# Editing an antibody Fv against a YolD-like protein

The target is a YolD-like family protein from Oceanobacillus: MSINDRGKIKWTSMMMPEHTEMLNQLKVKQNRKKKPILDEQQLEENGFQLMMAHKDNLLINIKYYNNYDYHNTKGYINKINYQDQYITVVEKVGLEHELKINFNAILKVTIL

The starting Fv, numbered sequentially along each chain: VH: QVQLQESGPGLVKPSETLSLTCTVSGFLDIEHFWHWVRQAPGKGLEWLGVIGGFGLTLYNTPFTSRLTISVDTSKNQFSLKLSSVTAADTAVYYCARNQNLYFDHWGQGTLVTVSS VL: EIVLTQSPDFQSVTPKEKVTITCRASQSANSYLHWYQQKPDQSPKLLIKHASTLESGIPSRFSGSGSGTDFTLTINSLEAEDAATYYCQQSYSLPFTFGQGTKLEIK

Co-folded model of the target and the binder:
């Protein structure tokens, strides 16, 4: 908005809401996690773990990447949609509330 | 009850391709997982790979360049091809099915000898 | 890859004695460790699944225990028909792996 005199940035203008939001956005960008690149063996292993756990209704943990961070969810595979490339996970088999995870977000599948 | 039976040549020359078929009596369910395991004479069991989940395959690391596992549901069969064989590939070859992460059914095994 | 090491490699045993075979995993296999019996010129036969669950049709003299890295197969009161080689197998992670085997013979 206004152009400050060179070298005269007032302390109060740095505390304005607009300035605070900019600093918060810079801090968020600094804390972003990179999405790991899985090799072919890791992808194949994750895929078979999902399929075996789904077939046998086994409890699993899924580590996945979403919104610049890592997440873990424990549950049962409700659906594997190969055409649209996602899974759904539920806390108990048969529950209606499910978490959707795209295949490309999956980092590690662990049968518990 | 499911029964598995291996078939194929018992003698293969070095550098050629070892080819085996496992015939599943009754119904070959593509939702199950179908494995190949081998055992060199006087040695232990070695897992080779698996096919399942609509024909997806996974191979043990030493075999990724030489091994192909395939399925023919119309014949209730799945097959193994191992290329560029040497004497080290001489073994009894088993087909097996897993359920709940263990092998619940095994074929009787077939000896394949790699020799000039 | 999880390496399974069995002990002993070989044991000669008098009938009716108790036999203990161990399987040690290089890293945790949780409870996804299974035991097979293999008689000469035969395919492996499942005995114990998921560390401690006896497979249907297997005599109750067989039992399994353990979790994580240390597992045990026990034969209480060995029978002559139990002469065989025994293998542990893990399915916690791919690739699936087997122990090197334990051969039991009858004196």

All structures and binding effects here are computed predictions, and none has been measured.

## 1. Light F96Y

Light F96, in CDR-L3, rests against target M52. In the model, F96Y seems favorable to binding, and this design becomes the parent for further edits. Light Y96 now touches target F48 instead, and light L94 also reaches F48. The added hydroxyl may favor a ring position that improves packing around this helix.

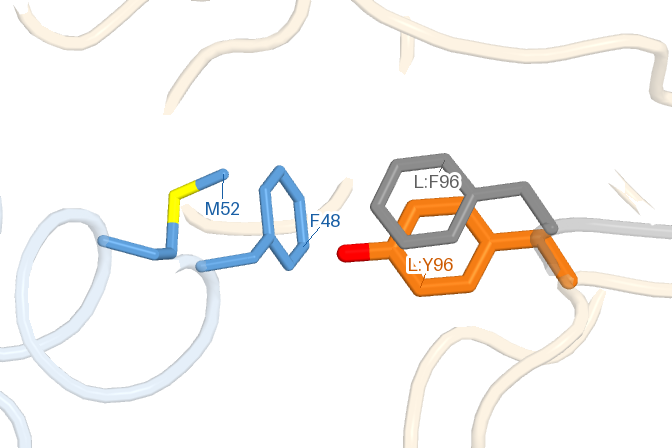
Light F96Y near target F48 and M52, with the old side chain gray, the new one orange and target residues blue. In every panel, a dashed line is a polar contact in that particular model; the text follows the consensus of the predictions, so the two can differ.

## 2. Light Y92E

Light Y92, in CDR-L3, only grazes target Q49, T110 and I111. Y92E makes predicted binding weaker, so the parent stays. The backbone of light E92 hydrogen-bonds to target Q49, but light L94 loses Q49 and light Y96 loses target F48. One bond probably cannot repay the lost packing and the cost of placing a charge near nonpolar surface.

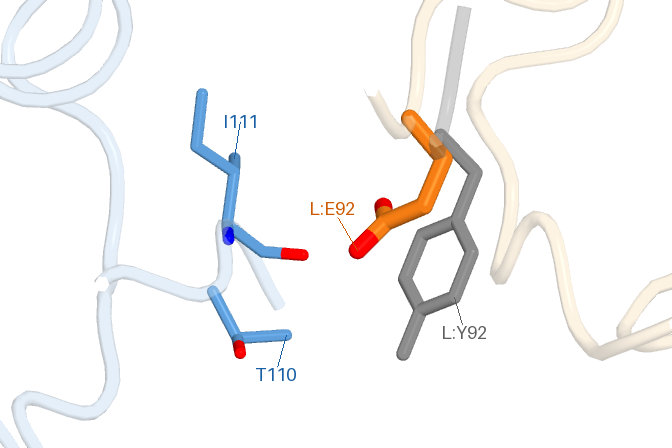
Light Y92E beside target T110 and I111.

## 3. Light N30I and Y92H

Light N30, in CDR-L1, brushes target L112, while light Y92 skims target Q49, T110 and I111. Predicted binding by the N30I and Y92H variant surpasses that of the parent, and both edits are kept. Light I30 packs against target L112, a natural hydrophobic pairing. Light H92 hydrogen-bonds through its backbone to target Q49 and through its side chain to the backbone of target I111. Either edit, or both, could account for the gain.

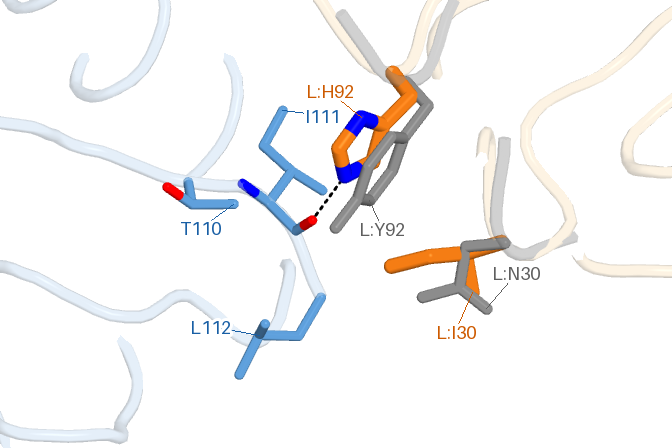
Light N30I and Y92H with target T110, I111 and L112.

## 4. Heavy Q99P and N100R

In CDR-H3, heavy Q99 scarcely reaches target D56, while the backbone of heavy N100 hydrogen-bonds to it. According to the model, Q99P with N100R likely diminishes binding, and the pair is dropped. Heavy R100 bonds to the backbone of target D56, but the original bond is gone; heavy T57 picks up target K8. Proline may constrain the loop unfavorably, although this design cannot separate the edits.

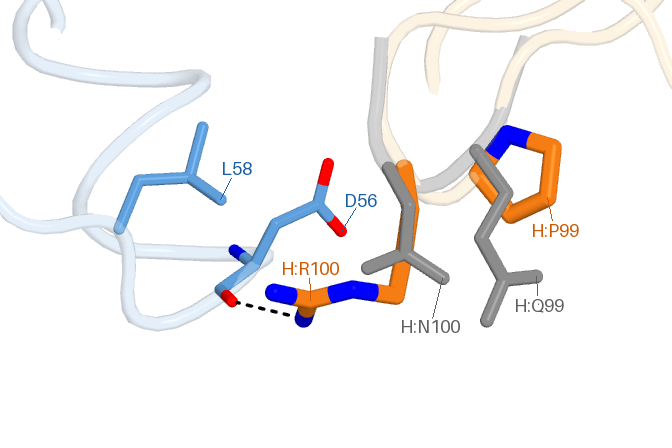
Heavy Q99P and N100R near target D56 and L58, with the parent laid onto the new pose.

## 5. Light H92M

Light H92 hydrogen-bonds to target Q49 and the backbone of target I111. Placed in the parent, H92M seems highly unfavorable to predicted binding and is discarded. Methionine makes neither bond and merely brushes target I111, while light L94 loses target E45. This suggests that histidine's polar ring matters beside the target strand.

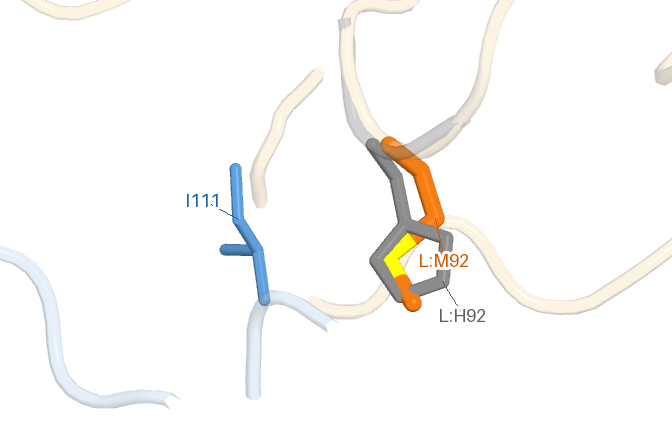
Light H92M beside target I111, with the parent laid onto the new pose.

## 6. Heavy E31D

Heavy E31, in CDR-H1, lies against target K55. E31D makes little difference to computed binding, so glutamate stays. The shorter acid still reaches target K55, which may explain the tolerance. Light H92 loses its backbone bond to target Q49 at no evident cost.

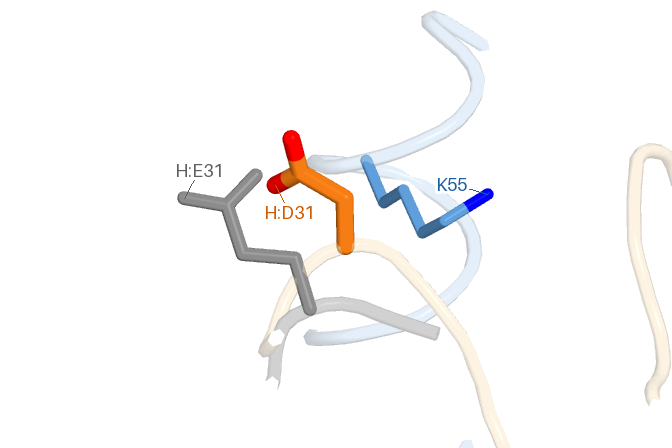
Heavy E31D beside target K55.

## 7. Heavy L56F

Heavy L56, in CDR-H2, touches target F48 and M51. Modelled binding by the L56F variant surpasses the parent's, and the edit is carried forward. Heavy F56 keeps both partners and adds target W11 and E44, although heavy E31 loses target K55. The broader ring probably covers this largely nonpolar patch more fully.

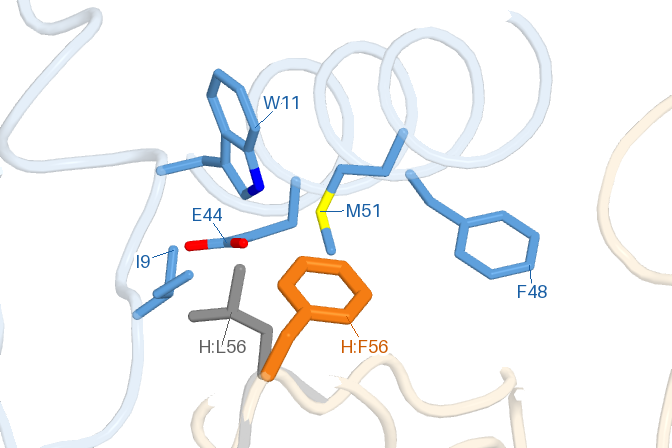
Heavy L56F among target I9, W11, E44, F48 and M51, with the parent laid onto the new pose.

## 8. Heavy N98L and N100E

In CDR-H3, heavy N98 grazes target M52, and the backbone of heavy N100 bonds to target D56. The model suggests that N98L with N100E has little effect on binding, and neither is kept. Heavy L98 packs against target M52 while heavy L101 loses it, possibly an even trade. Heavy E100 retains the backbone bond, which needs no particular side-chain group.

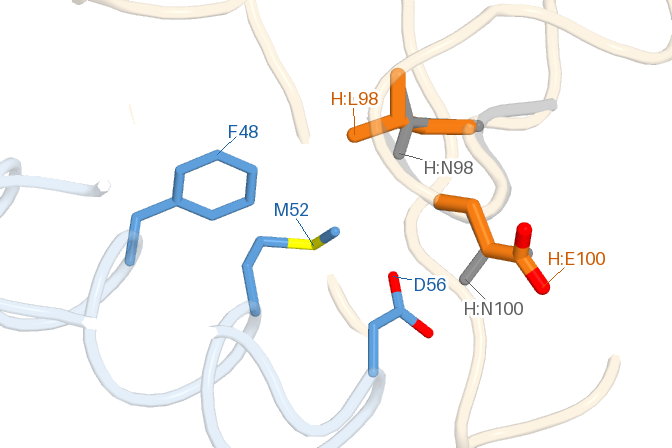
Heavy N98L and N100E with target F48, M52 and D56.

## 9. Heavy F33I

Heavy F33, in CDR-H1, spans target F48, M51, M52 and K55. F33I appears unfavorable to binding in the model, so phenylalanine stays. Isoleucine misses both methionines, and heavy Y59 loses its backbone bond to target Q41, though heavy F56 gains target Y82. The smaller, branched side chain probably cannot cover the helix as a flat ring does.

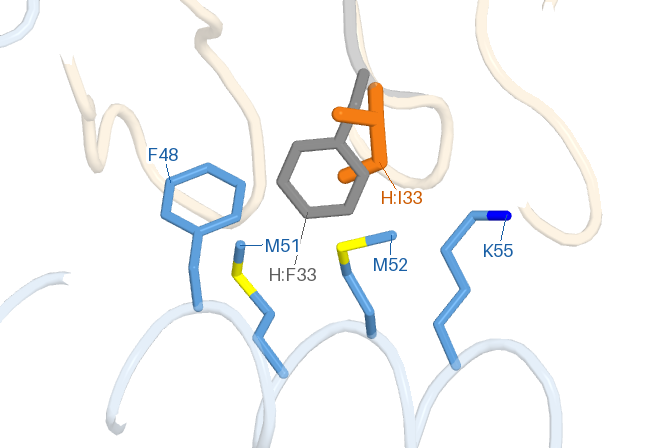
Heavy F33I against target F48, M51, M52 and K55.

## 10. Heavy F56Y and light L94R

Heavy F56 touches target W11, E44, F48 and M51; light L94, in CDR-L3, touches target E45, F48 and Q49. Together, F56Y and L94R make predicted binding much weaker, and the parent stays. The model finds no reliable placement for this design, so contacts cannot explain the result. Burying a hydroxyl or a charge near target F48 could be costly, but neither edit is isolated.

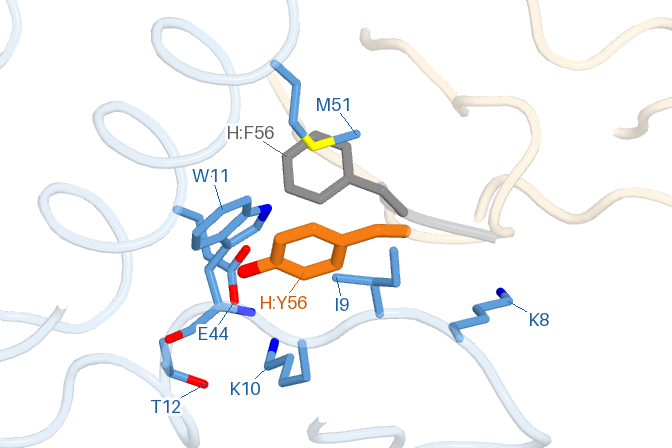
Heavy F56Y laid onto the parent's pose, near target K8, I9, K10, W11, T12, E44 and M51.

## 11. Heavy N100R

Heavy N100 bonds through its backbone to target D56. Predicted binding by the N100R variant resembles that of the parent, which is retained. Arginine preserves that bond, packs against target D56 and bonds to its backbone, yet these additions bring no clear benefit. This points toward heavy Q99P as the problem in design 4, though the parent has since changed.

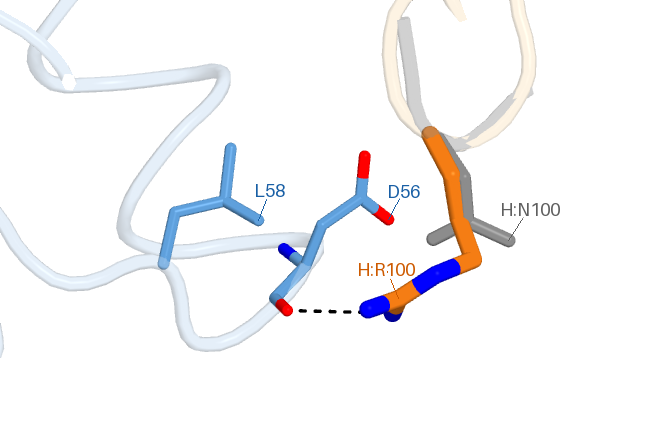
Heavy N100R near target D56 and L58.

## 12. Heavy Y59I and L101Y

Heavy Y59, in CDR-H2, bonds through its backbone to target Q41. Heavy L101, in CDR-H3, nestles among target M52, L58 and I111. From what the model says, Y59I with L101Y likely diminishes binding greatly, and both are dropped. Heavy I59 keeps its bond; heavy Y101 keeps its partners and bonds to the backbone of target A53. However, heavy F33 loses target K55 and heavy N100 loses its bond to target D56. The larger ring may displace its neighbors, though Y59I could contribute.

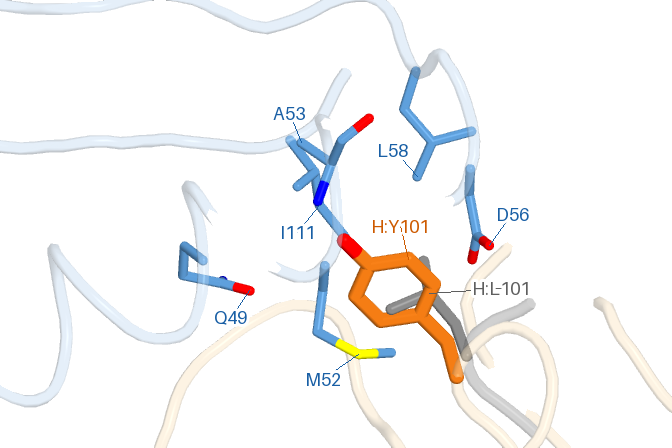
Heavy L101Y among target Q49, M52, A53, D56, L58 and I111.

## 13. Heavy L58W and L101K

Heavy L58, in CDR-H2, lies against target E44, E45 and F48, while heavy L101 meets target M52, L58 and I111. L58W with L101K seems strongly unfavorable to modelled binding, and the parent stays. No dependable pose emerges from which to read contacts. Tryptophan's bulk and lysine's charge in a hydrophobic site are both plausible causes.

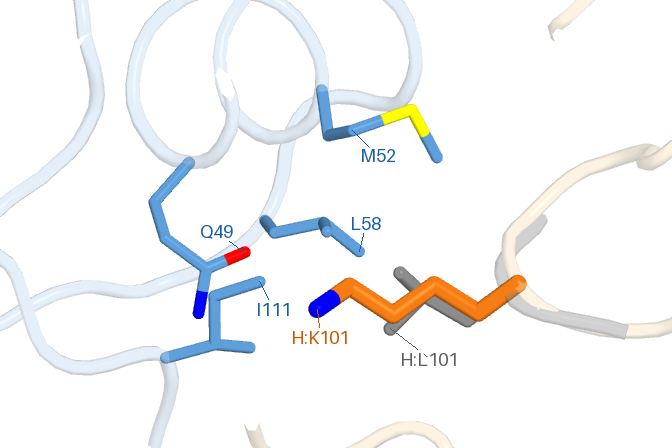
Heavy L101K laid onto the parent's pose, near target Q49, M52, L58 and I111.

## 14. Heavy L101W

Heavy L101, among target M52, L58 and I111, is now edited alone. L101W makes predicted binding far weaker, so leucine stays. Tryptophan keeps those partners and hydrogen-bonds to target D56, and the backbone of heavy E31 bonds to target K55. Yet, as in design 12, heavy F33 loses target K55 and heavy N100 loses its bond to target D56. The repetition suggests that a large ring here disturbs the surrounding fit.

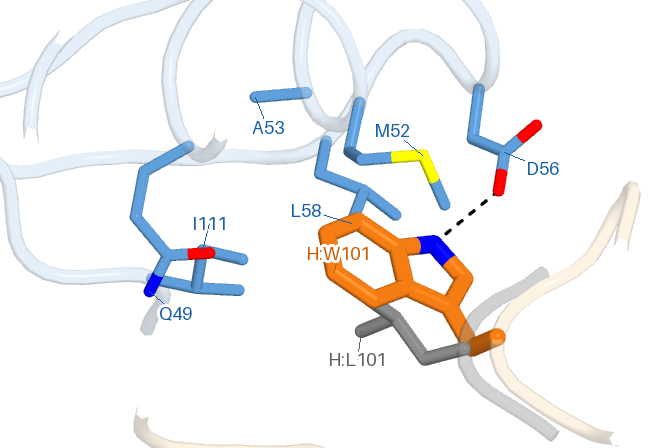
Heavy L101W among target Q49, M52, A53, D56, L58 and I111.

## 15. Heavy H32Y and light L94F

Heavy H32, in CDR-H1, has no consistent target contact in this parent; light L94 touches target E45, F48 and Q49. Predicted binding by the H32Y and L94F variant surpasses the parent's, and both edits are kept. Heavy Y32 rests against target K55, light F94 adds target M52 to leucine's partners, and heavy F56 gains target Y82. Both new rings plausibly extend packing along the helix, but their shares of the gain are unknown.

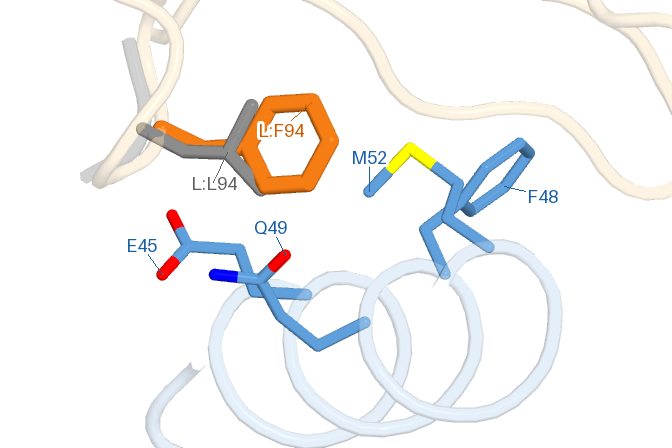
Light L94F against target E45, F48, Q49 and M52.

## What this target wants

Design 15 is the best overall, with predicted binding far better than at the start. It carries heavy H32Y and L56F with light N30I, Y92H, L94F and F96Y.

Its sequence: VH: QVQLQESGPGLVKPSETLSLTCTVSGFLDIEYFWHWVRQAPGKGLEWLGVIGGFGFTLYNTPFTSRLTISVDTSKNQFSLKLSSVTAADTAVYYCARNQNLYFDHWGQGTLVTVSS VL: EIVLTQSPDFQSVTPKEKVTITCRASQSAISYLHWYQQKPDQSPKLLIKHASTLESGIPSRFSGSGSGTDFTLTINSLEAEDAATYYCQQSHSFPYTFGQGTKLEIK

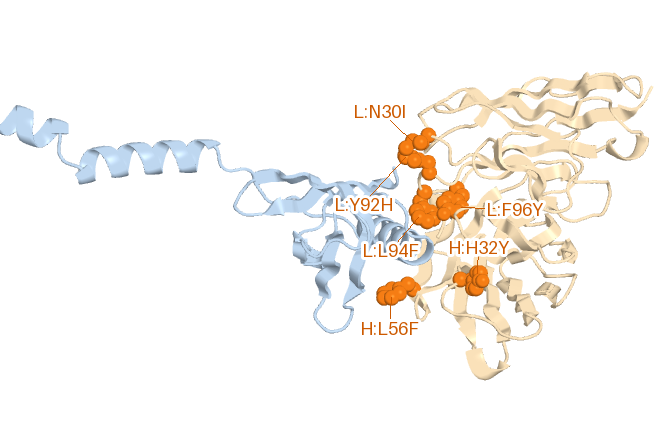
The final complex, with the target pale blue, the binder pale orange and side chains that differ from the start as orange spheres.

The predictions favor aromatic cover over the target helix bearing F48, M51, M52 and K55. Heavy F33 spans this face, joined by heavy F56 and by the jointly introduced heavy Y32 and light F94. Heavy V50 and L58 also meet target F48, and heavy F54 covers target Y82. Tyrosine is favored at light 96, although its direct contact does not persist in the final complex.

Near the target's C-terminus, the favored arrangement has light H92 and Y32 bonding to the backbones of target I111 and L112, respectively, with hydrophobic light I30 against L112. Leucine fares best among the residues tried at heavy 101. Heavy 100, which bonds through its backbone, tolerates different side chains, and heavy 31 accepts either acid.

The predictions argue against a large ring at heavy 101, isoleucine at heavy 33, and glutamate or methionine at light 92. More tentatively, because the evidence comes from paired edits, they discourage proline at heavy 99 and positive charge at heavy 101 or light 94. They do not favor gaining a hydrogen bond at the expense of the surrounding fit.